# Editing a minibinder against an HTH hxlR-type domain-containing protein

The target was an HTH hxlR-type domain-containing protein from Bacteroidota.

Target sequence: MRYIENPYDCPVTRAMSIFGGKWKPIILNCIGESSLRFGKLNQLMPAISNKVLSNELKELETLGLIERTAFKESSQRVEYTLSDSGKSLMPVLHEIANWGNSNQAKKIVTEMVK

Starting binder: DDADDFTVEELQDAAEKFSKKAVKEAMKSFRERGSPSEEDMENLALAFIFDAYAFGKTLEKMRQ

Every structure and effect described here came from a computed prediction of the interface, and none was measured.

## Helix 2 and its surroundings

The first variant made the edit G56M in the binder's second helix, where glycine had only grazed the target's A97 and N101. Predicted affinity decreased. The variant could not be placed reliably on the target, so there were no new contacts to inspect. A glycine this close to another helix often marks a tight spot, and methionine may have needed more room than was available.

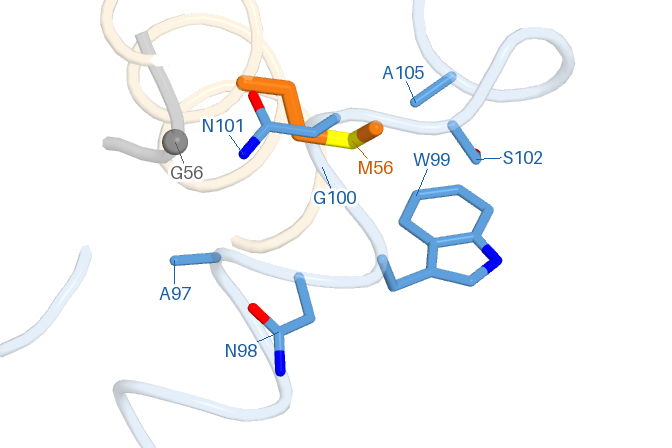
G56M, with the variant laid onto the parent's pose, showing the old residue in gray, the new side chain in orange and target residues, including A97, G100 and N101, in blue. In every panel, a dashed line is a polar contact in that particular model; the text follows the consensus of the predictions, so the two can differ.

The next variant combined D2P, L44F and G56P. In the binder's N-terminal loop, D2 had brushed target K106 and T110, while L44 rested against target V12 and G56 lay near A97 and N101. The calculation disfavored the combination and gave no dependable binding arrangement. Proline at 56 was a natural suspect because it interrupts a helix's backbone hydrogen bonds, but the edits could not be judged separately.

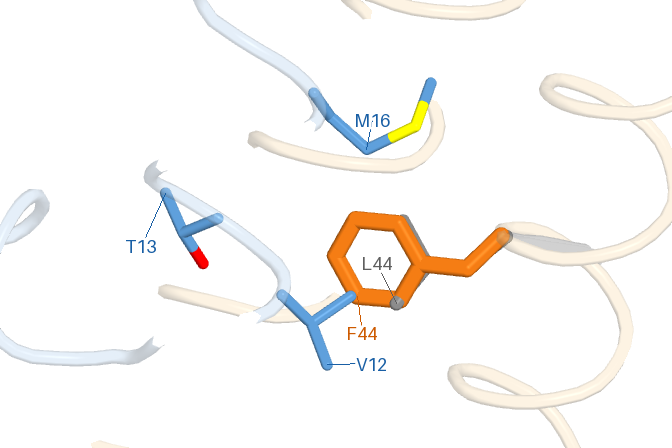
L44F beside target V12, T13 and M16, with the variant superimposed on the parent's pose.

D2N, L44K and F55I altered the same loop residue and the same leucine beside target V12, along with F55, whose ring lay among target F19, P25, L93 and A97. This was a poorer predicted binder, and its position on the target was uncertain. Either putting a charge against valine or shrinking a well-surrounded ring could have cost hydrophobic contact.

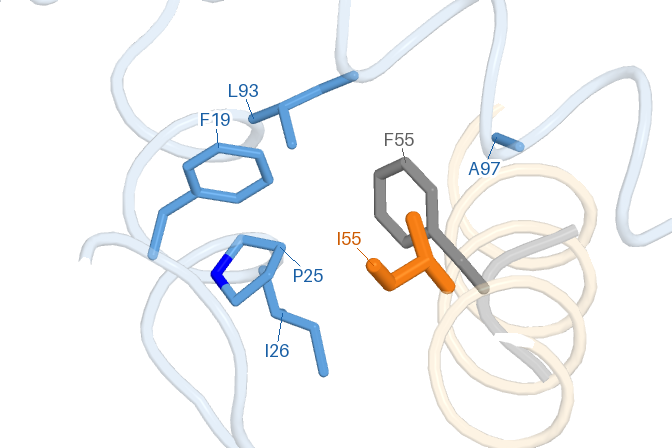
F55I among target F19, P25, I26, L93 and A97.

Another variant brought together F30Y, I49T and D51K. F30, on helix 1, had contacted target I4 and C10, I49 had met W99 and I108, and D51 had leaned on F19. Predicted affinity was essentially unchanged, so the starting design remained the parent sequence. Y30 only skimmed target Y3 and I4, whereas T49 kept both partners and added A105. K51 touched target F19 and G20 and formed a hydrogen bond to the G21 backbone. Elsewhere, binder E16 lost its packing against K22, and Y53 against A105. Gains and losses may have cancelled.

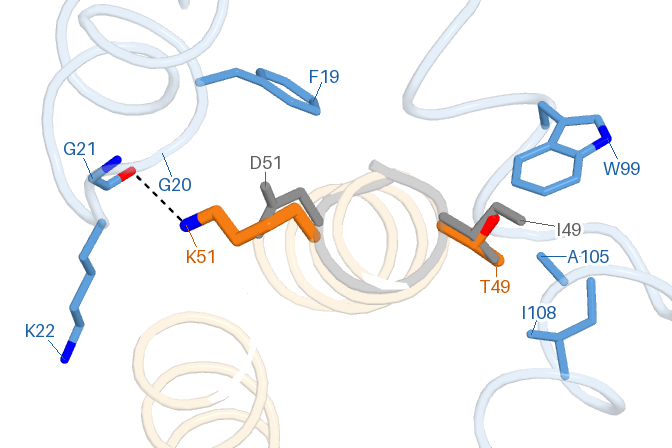
I49T and D51K with target F19, G20, G21, W99, A105 and I108.

D51S, on its own, replaced the aspartate beside target F19 with serine. Predicted affinity increased, and the variant became the parent sequence. Serine still touched F19, while binder M27 and F30 lost contact with target P7 and I4, respectively, so the contacts did not explain the gain. Possibly a small neutral group was easier to bury against an aromatic ring than a carboxylate, which is costly to strip of water.

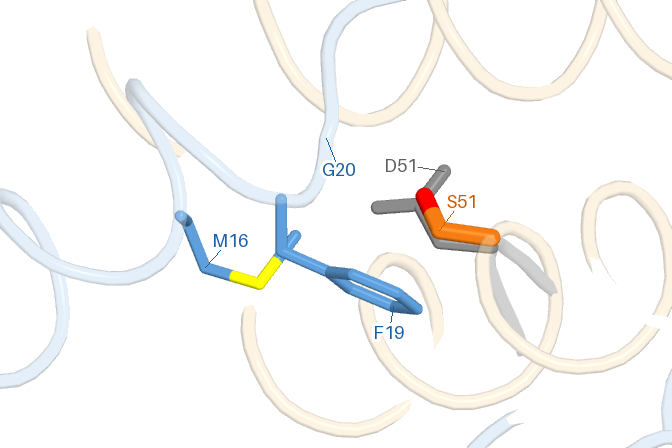
D51S next to target M16, F19 and G20.

## Facing the target's C-terminal helices

Y53L exchanged a helix 2 tyrosine that had lain along target A105, K106 and V109. The result was a much poorer predicted binder, with no trustworthy placement on the target. Hydrophobicity alone seemed insufficient here. A broad, flat ring can cover both a valine and the hydrocarbon stem of a lysine, which leucine may have been unable to do.

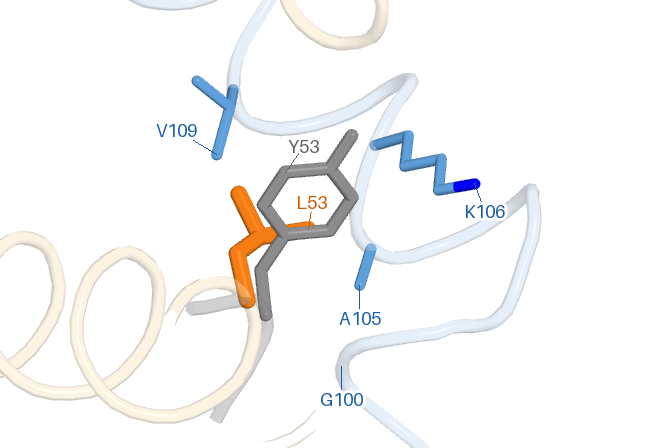
Y53L facing target G100, A105, K106 and V109.

D1M and D2S were then paired with F55Y. The aspartates had made only glancing contacts, D1 with target T110 and K114 and D2 with K106 and T110, while F55 sat among F19, P25, L93 and A97. The calculation had no clear preference, and the edits were not kept. M1 stayed peripheral, S2 settled against T110, and Y55 retained P25, L93 and A97 but lost F19. Binder M27 and F30 regained target P7 and I4. The site around position 55 apparently had room for a hydroxyl.

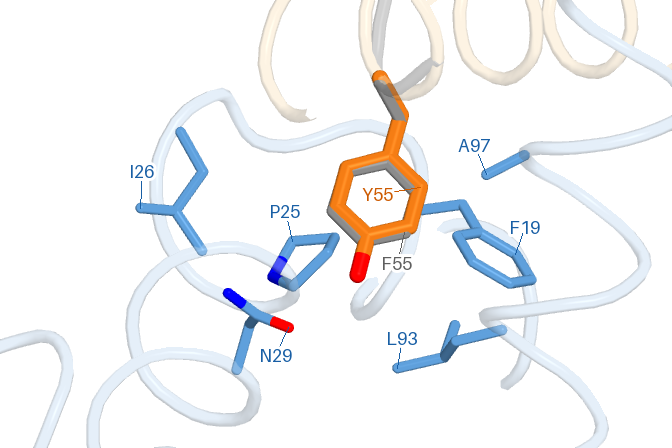
F55Y with target F19, P25, I26, N29, L93 and A97.

F50I changed a helix 2 phenylalanine that had spanned target V109, M112 and V113. It was disfavored by the calculation. Isoleucine kept V109 and M112 but no longer reached V113, and neighboring binder I49 lost contact with target A105. The shorter, branched side chain probably covered too little of this nonpolar patch.

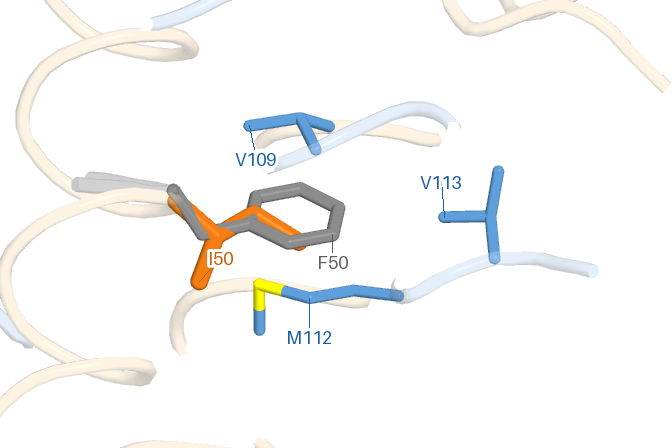
F50I against target V109, M112 and V113.

G56A added a methyl group where the binder's glycine had lightly touched target A97 and N101. Predicted affinity held about level, and the parent sequence stayed as it was. Alanine fitted against A97, G100 and N101, suggesting space for a very small side chain, although the closer contact brought no evident benefit by itself.

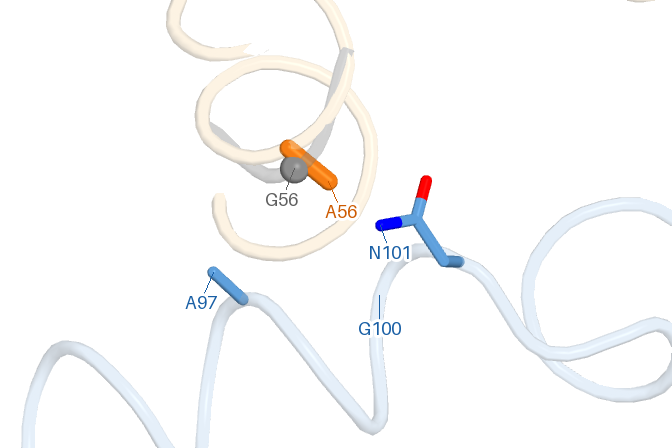
G56A opposite target A97, G100 and N101.

I49T, F55Y and G56A were next made together. In the parent sequence, I49 touched target W99, A105 and I108, F55 touched F19, P25, L93 and A97, and G56 just reached A97 and N101. This variant was a better predicted binder, and all three edits were carried forward alongside D51S.

T49 kept the same partners, Y55 gave up F19, and A56 sat against A97 and G100. Binder S51 and A52 also left target F19, Y53 left A105, and M27 regained P7. Each edit had appeared before in a variant with little predicted effect, so none could take the credit alone. Together they may have let helix 2 seat itself a little differently.

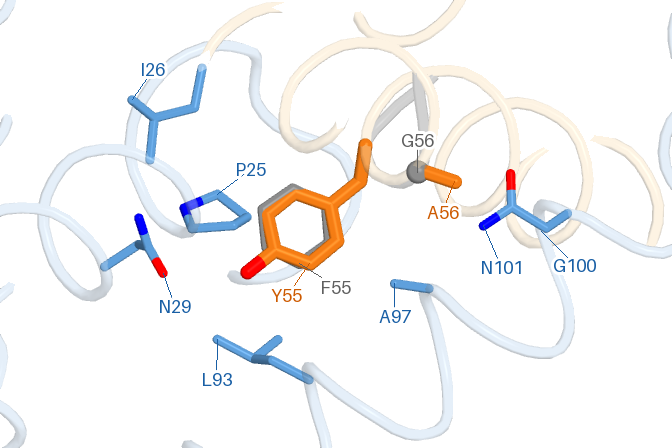
F55Y and G56A with target residues including P25, L93, A97 and G100.

A56K put lysine in place of the alanine resting on target A97 and G100. Predicted affinity fell sharply, and no reliable complex emerged. As with methionine earlier, the likely problem was a long side chain where the helices approached closely, this time with a charge to bury as well.

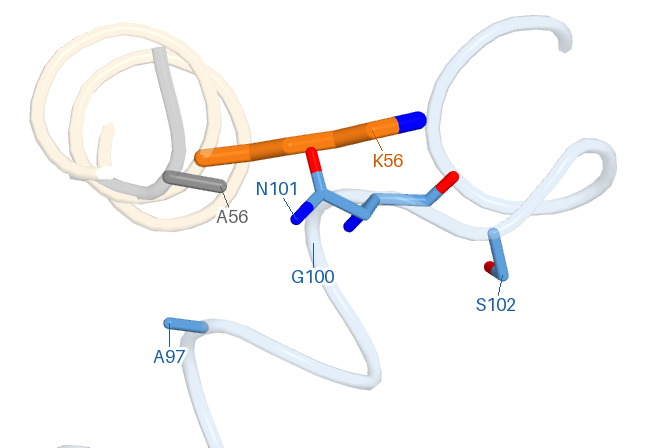
A56K near target A97, G100, N101 and S102, with the variant overlaid on the parent's pose.

With Y55L, leucine replaced the binder ring lying against target P25, L93 and A97. The calculation disfavored this edit. Leucine held L93 and A97 but lost P25, although binder A56 picked up target N101. An aromatic ring seemed better able to bridge the target helices bearing P25 and L93, which also fitted the earlier variant containing F55I.

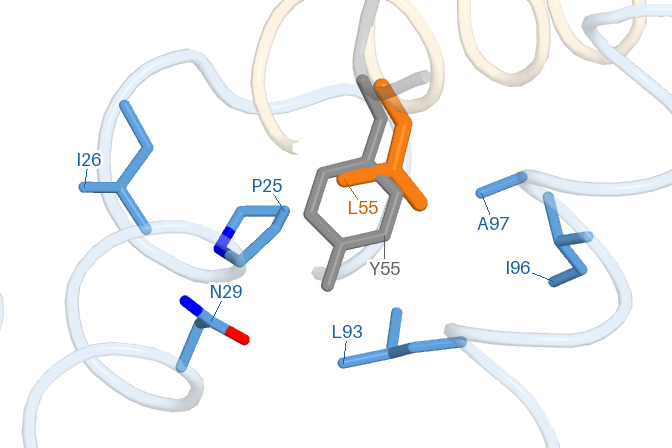
Y55L with target residues including P25, L93 and A97.

Y53V substituted valine for the tyrosine that now contacted target K106 and V109. A large decrease in predicted affinity followed. Valine touched G100, A105 and V109 but not K106, and binder A56 gained target N101. Taken with Y53L, this suggested that the reach of tyrosine toward K106 mattered more than extra contacts close by. The roles of its ring and its hydroxyl were not separated.

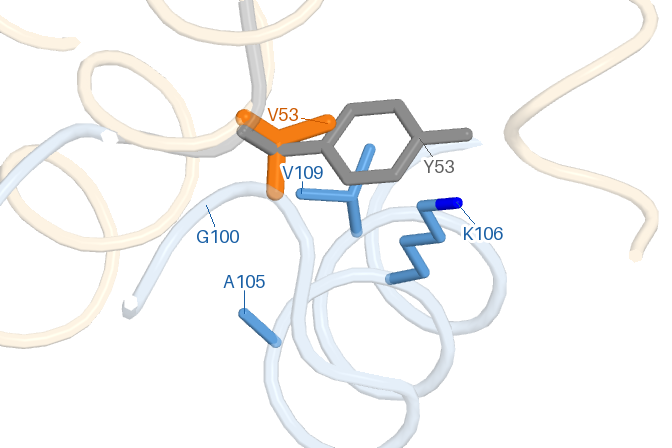
Y53V beside target G100, A105, K106 and V109.

## Helix 1 and the hydrophobic contacts of helix 2

E16L altered a helix 1 glutamate at the fringe of target G20 and K22. The variant was a poorer predicted binder. Leucine made only faint contact with G20 and G21. Elsewhere, binder T49 gained a hydrogen bond to target W99, and S51 and A52 returned to F19, none of which accounted for the decline. Glutamate may have offered a useful attraction to K22, since opposite charges need not touch closely to interact.

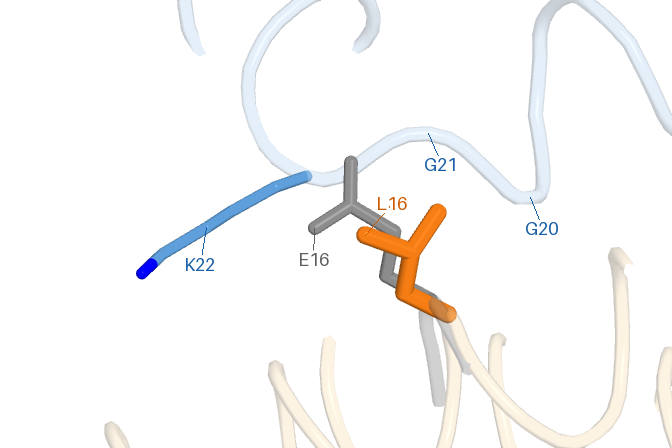
E16L near target G20, G21 and K22.

Back on helix 2, F50L replaced the ring covering target V109, M112 and V113. Predicted affinity decreased. Like isoleucine, leucine kept V109 and M112 and missed V113, while binder F30 gained target P7. Because leucine suits helices well, the shared result pointed more toward lost aromatic surface than toward a helix-forming problem with isoleucine.

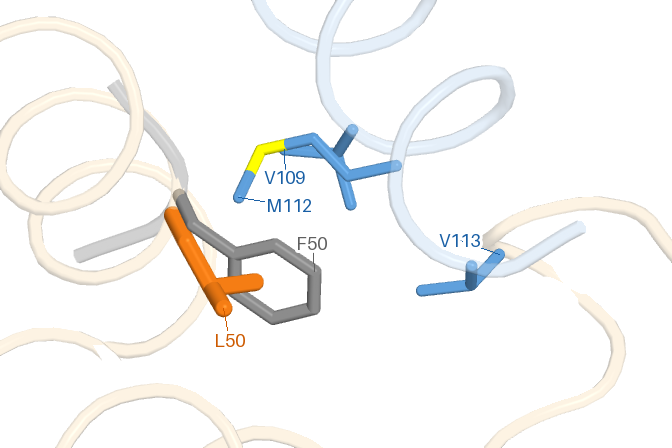
F50L facing target V109, M112 and V113.

F30Y was then combined with T49I and Y55F, which restored the starting residues at those two positions. F30 had touched target C10, T49 had met W99, A105 and I108, and Y55 had met P25, L93 and A97. This set was disfavored by the calculation. Y30 shifted to target P7, which binder M27 lost. I49 kept the same partners, and F55, S51 and A52 all regained target F19. More contact with F19 therefore did not ensure a better prediction. The result was consistent with T49 and Y55 helping alongside A56, but F30Y could also have been responsible.

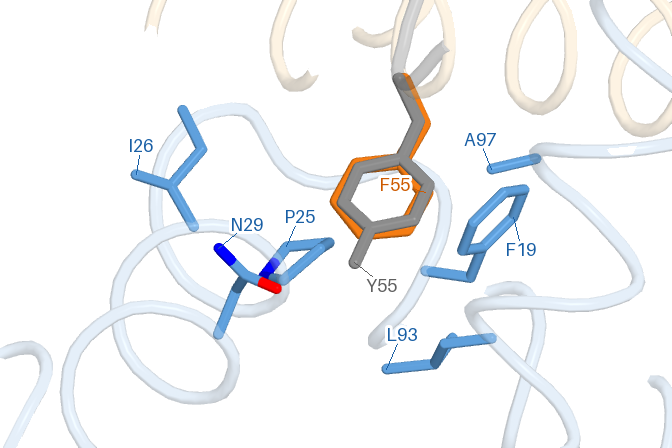
Y55F amid target F19, P25, I26, N29, L93 and A97.

M27R changed the helix 1 methionine that had rested on P7 in the target's N-terminal loop. The calculation favored it, and it joined the parent sequence. Arginine lay against target Y8, and new contacts formed nearby: binder V23 with S17, A26 with T13, and R31 with Y8. Arginine's flat, positively charged end often pairs well with aromatic rings, and that pairing may have drawn this stretch of helix 1 closer to the target.

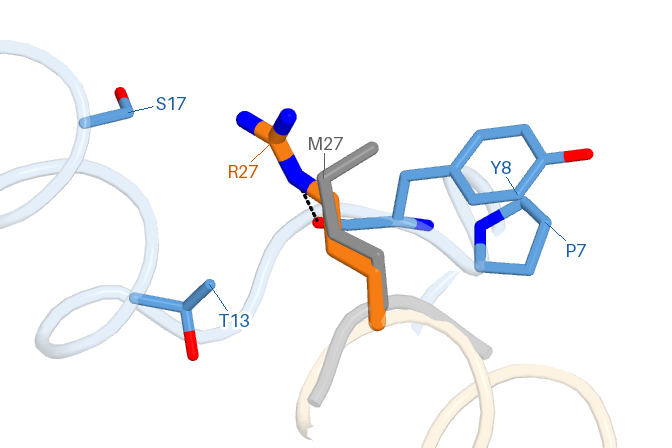
M27R with target P7, Y8, T13 and S17.

D13L placed leucine where a helix 1 aspartate had formed a salt bridge with target K22. This was a far poorer predicted binder, and its binding arrangement could not be established. Leucine cannot pair with lysine's charge, so loss of the salt bridge was the likeliest cause. The edit was not kept.

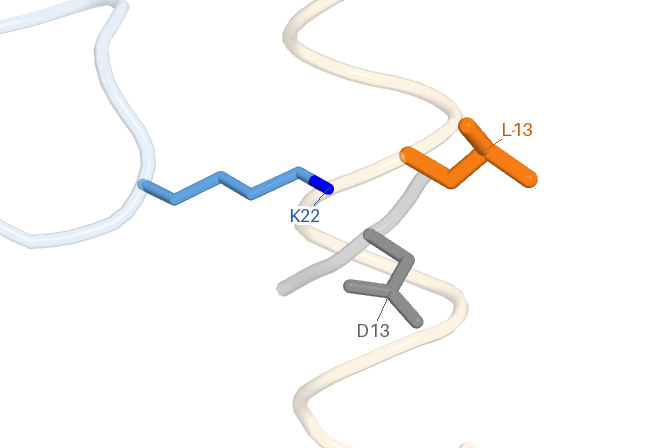
D13L beside target K22.

## The whole interface

The best design carried M27R, I49T, D51S, F55Y and G56A. It was a far better predicted binder than the starting design, and its interface was modelled with confidence.

Final binder: DDADDFTVEELQDAAEKFSKKAVKEARKSFRERGSPSEEDMENLALAFTFSAYAYAKTLEKMRQ

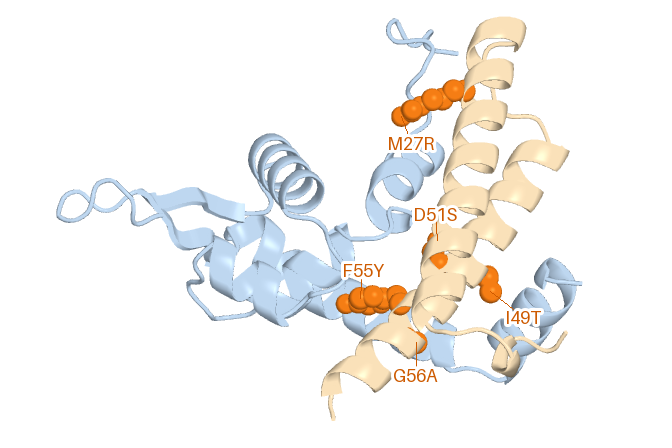
The whole final complex, with the target in pale blue, the binder in pale orange and the side chains that differ from the start as orange spheres.

The predictions favored an aromatic face on binder helix 2: F50 across target V109, M112 and V113, Y53 along K106 and V109, and a ring at 55 between P25, L93 and A97. Every variant with an aliphatic residue at one of these positions was disfavored, most strongly at 53. Beside these rings, smaller residues suited the modelled interface. Serine was preferred to aspartate at 51, and position 56 accepted glycine or alanine. T49, which formed a hydrogen bond to target W99 in the final model, was favored only as part of a set with Y55 and A56.

On helix 1, the predictions favored acidic residues near target K22, especially D13 and to a lesser degree E16, and arginine at 27 against target Y8. The edits they argued against were replacing those acids with leucine, trading the helix 2 rings for aliphatic side chains, and putting a long side chain, or probably proline, at position 56.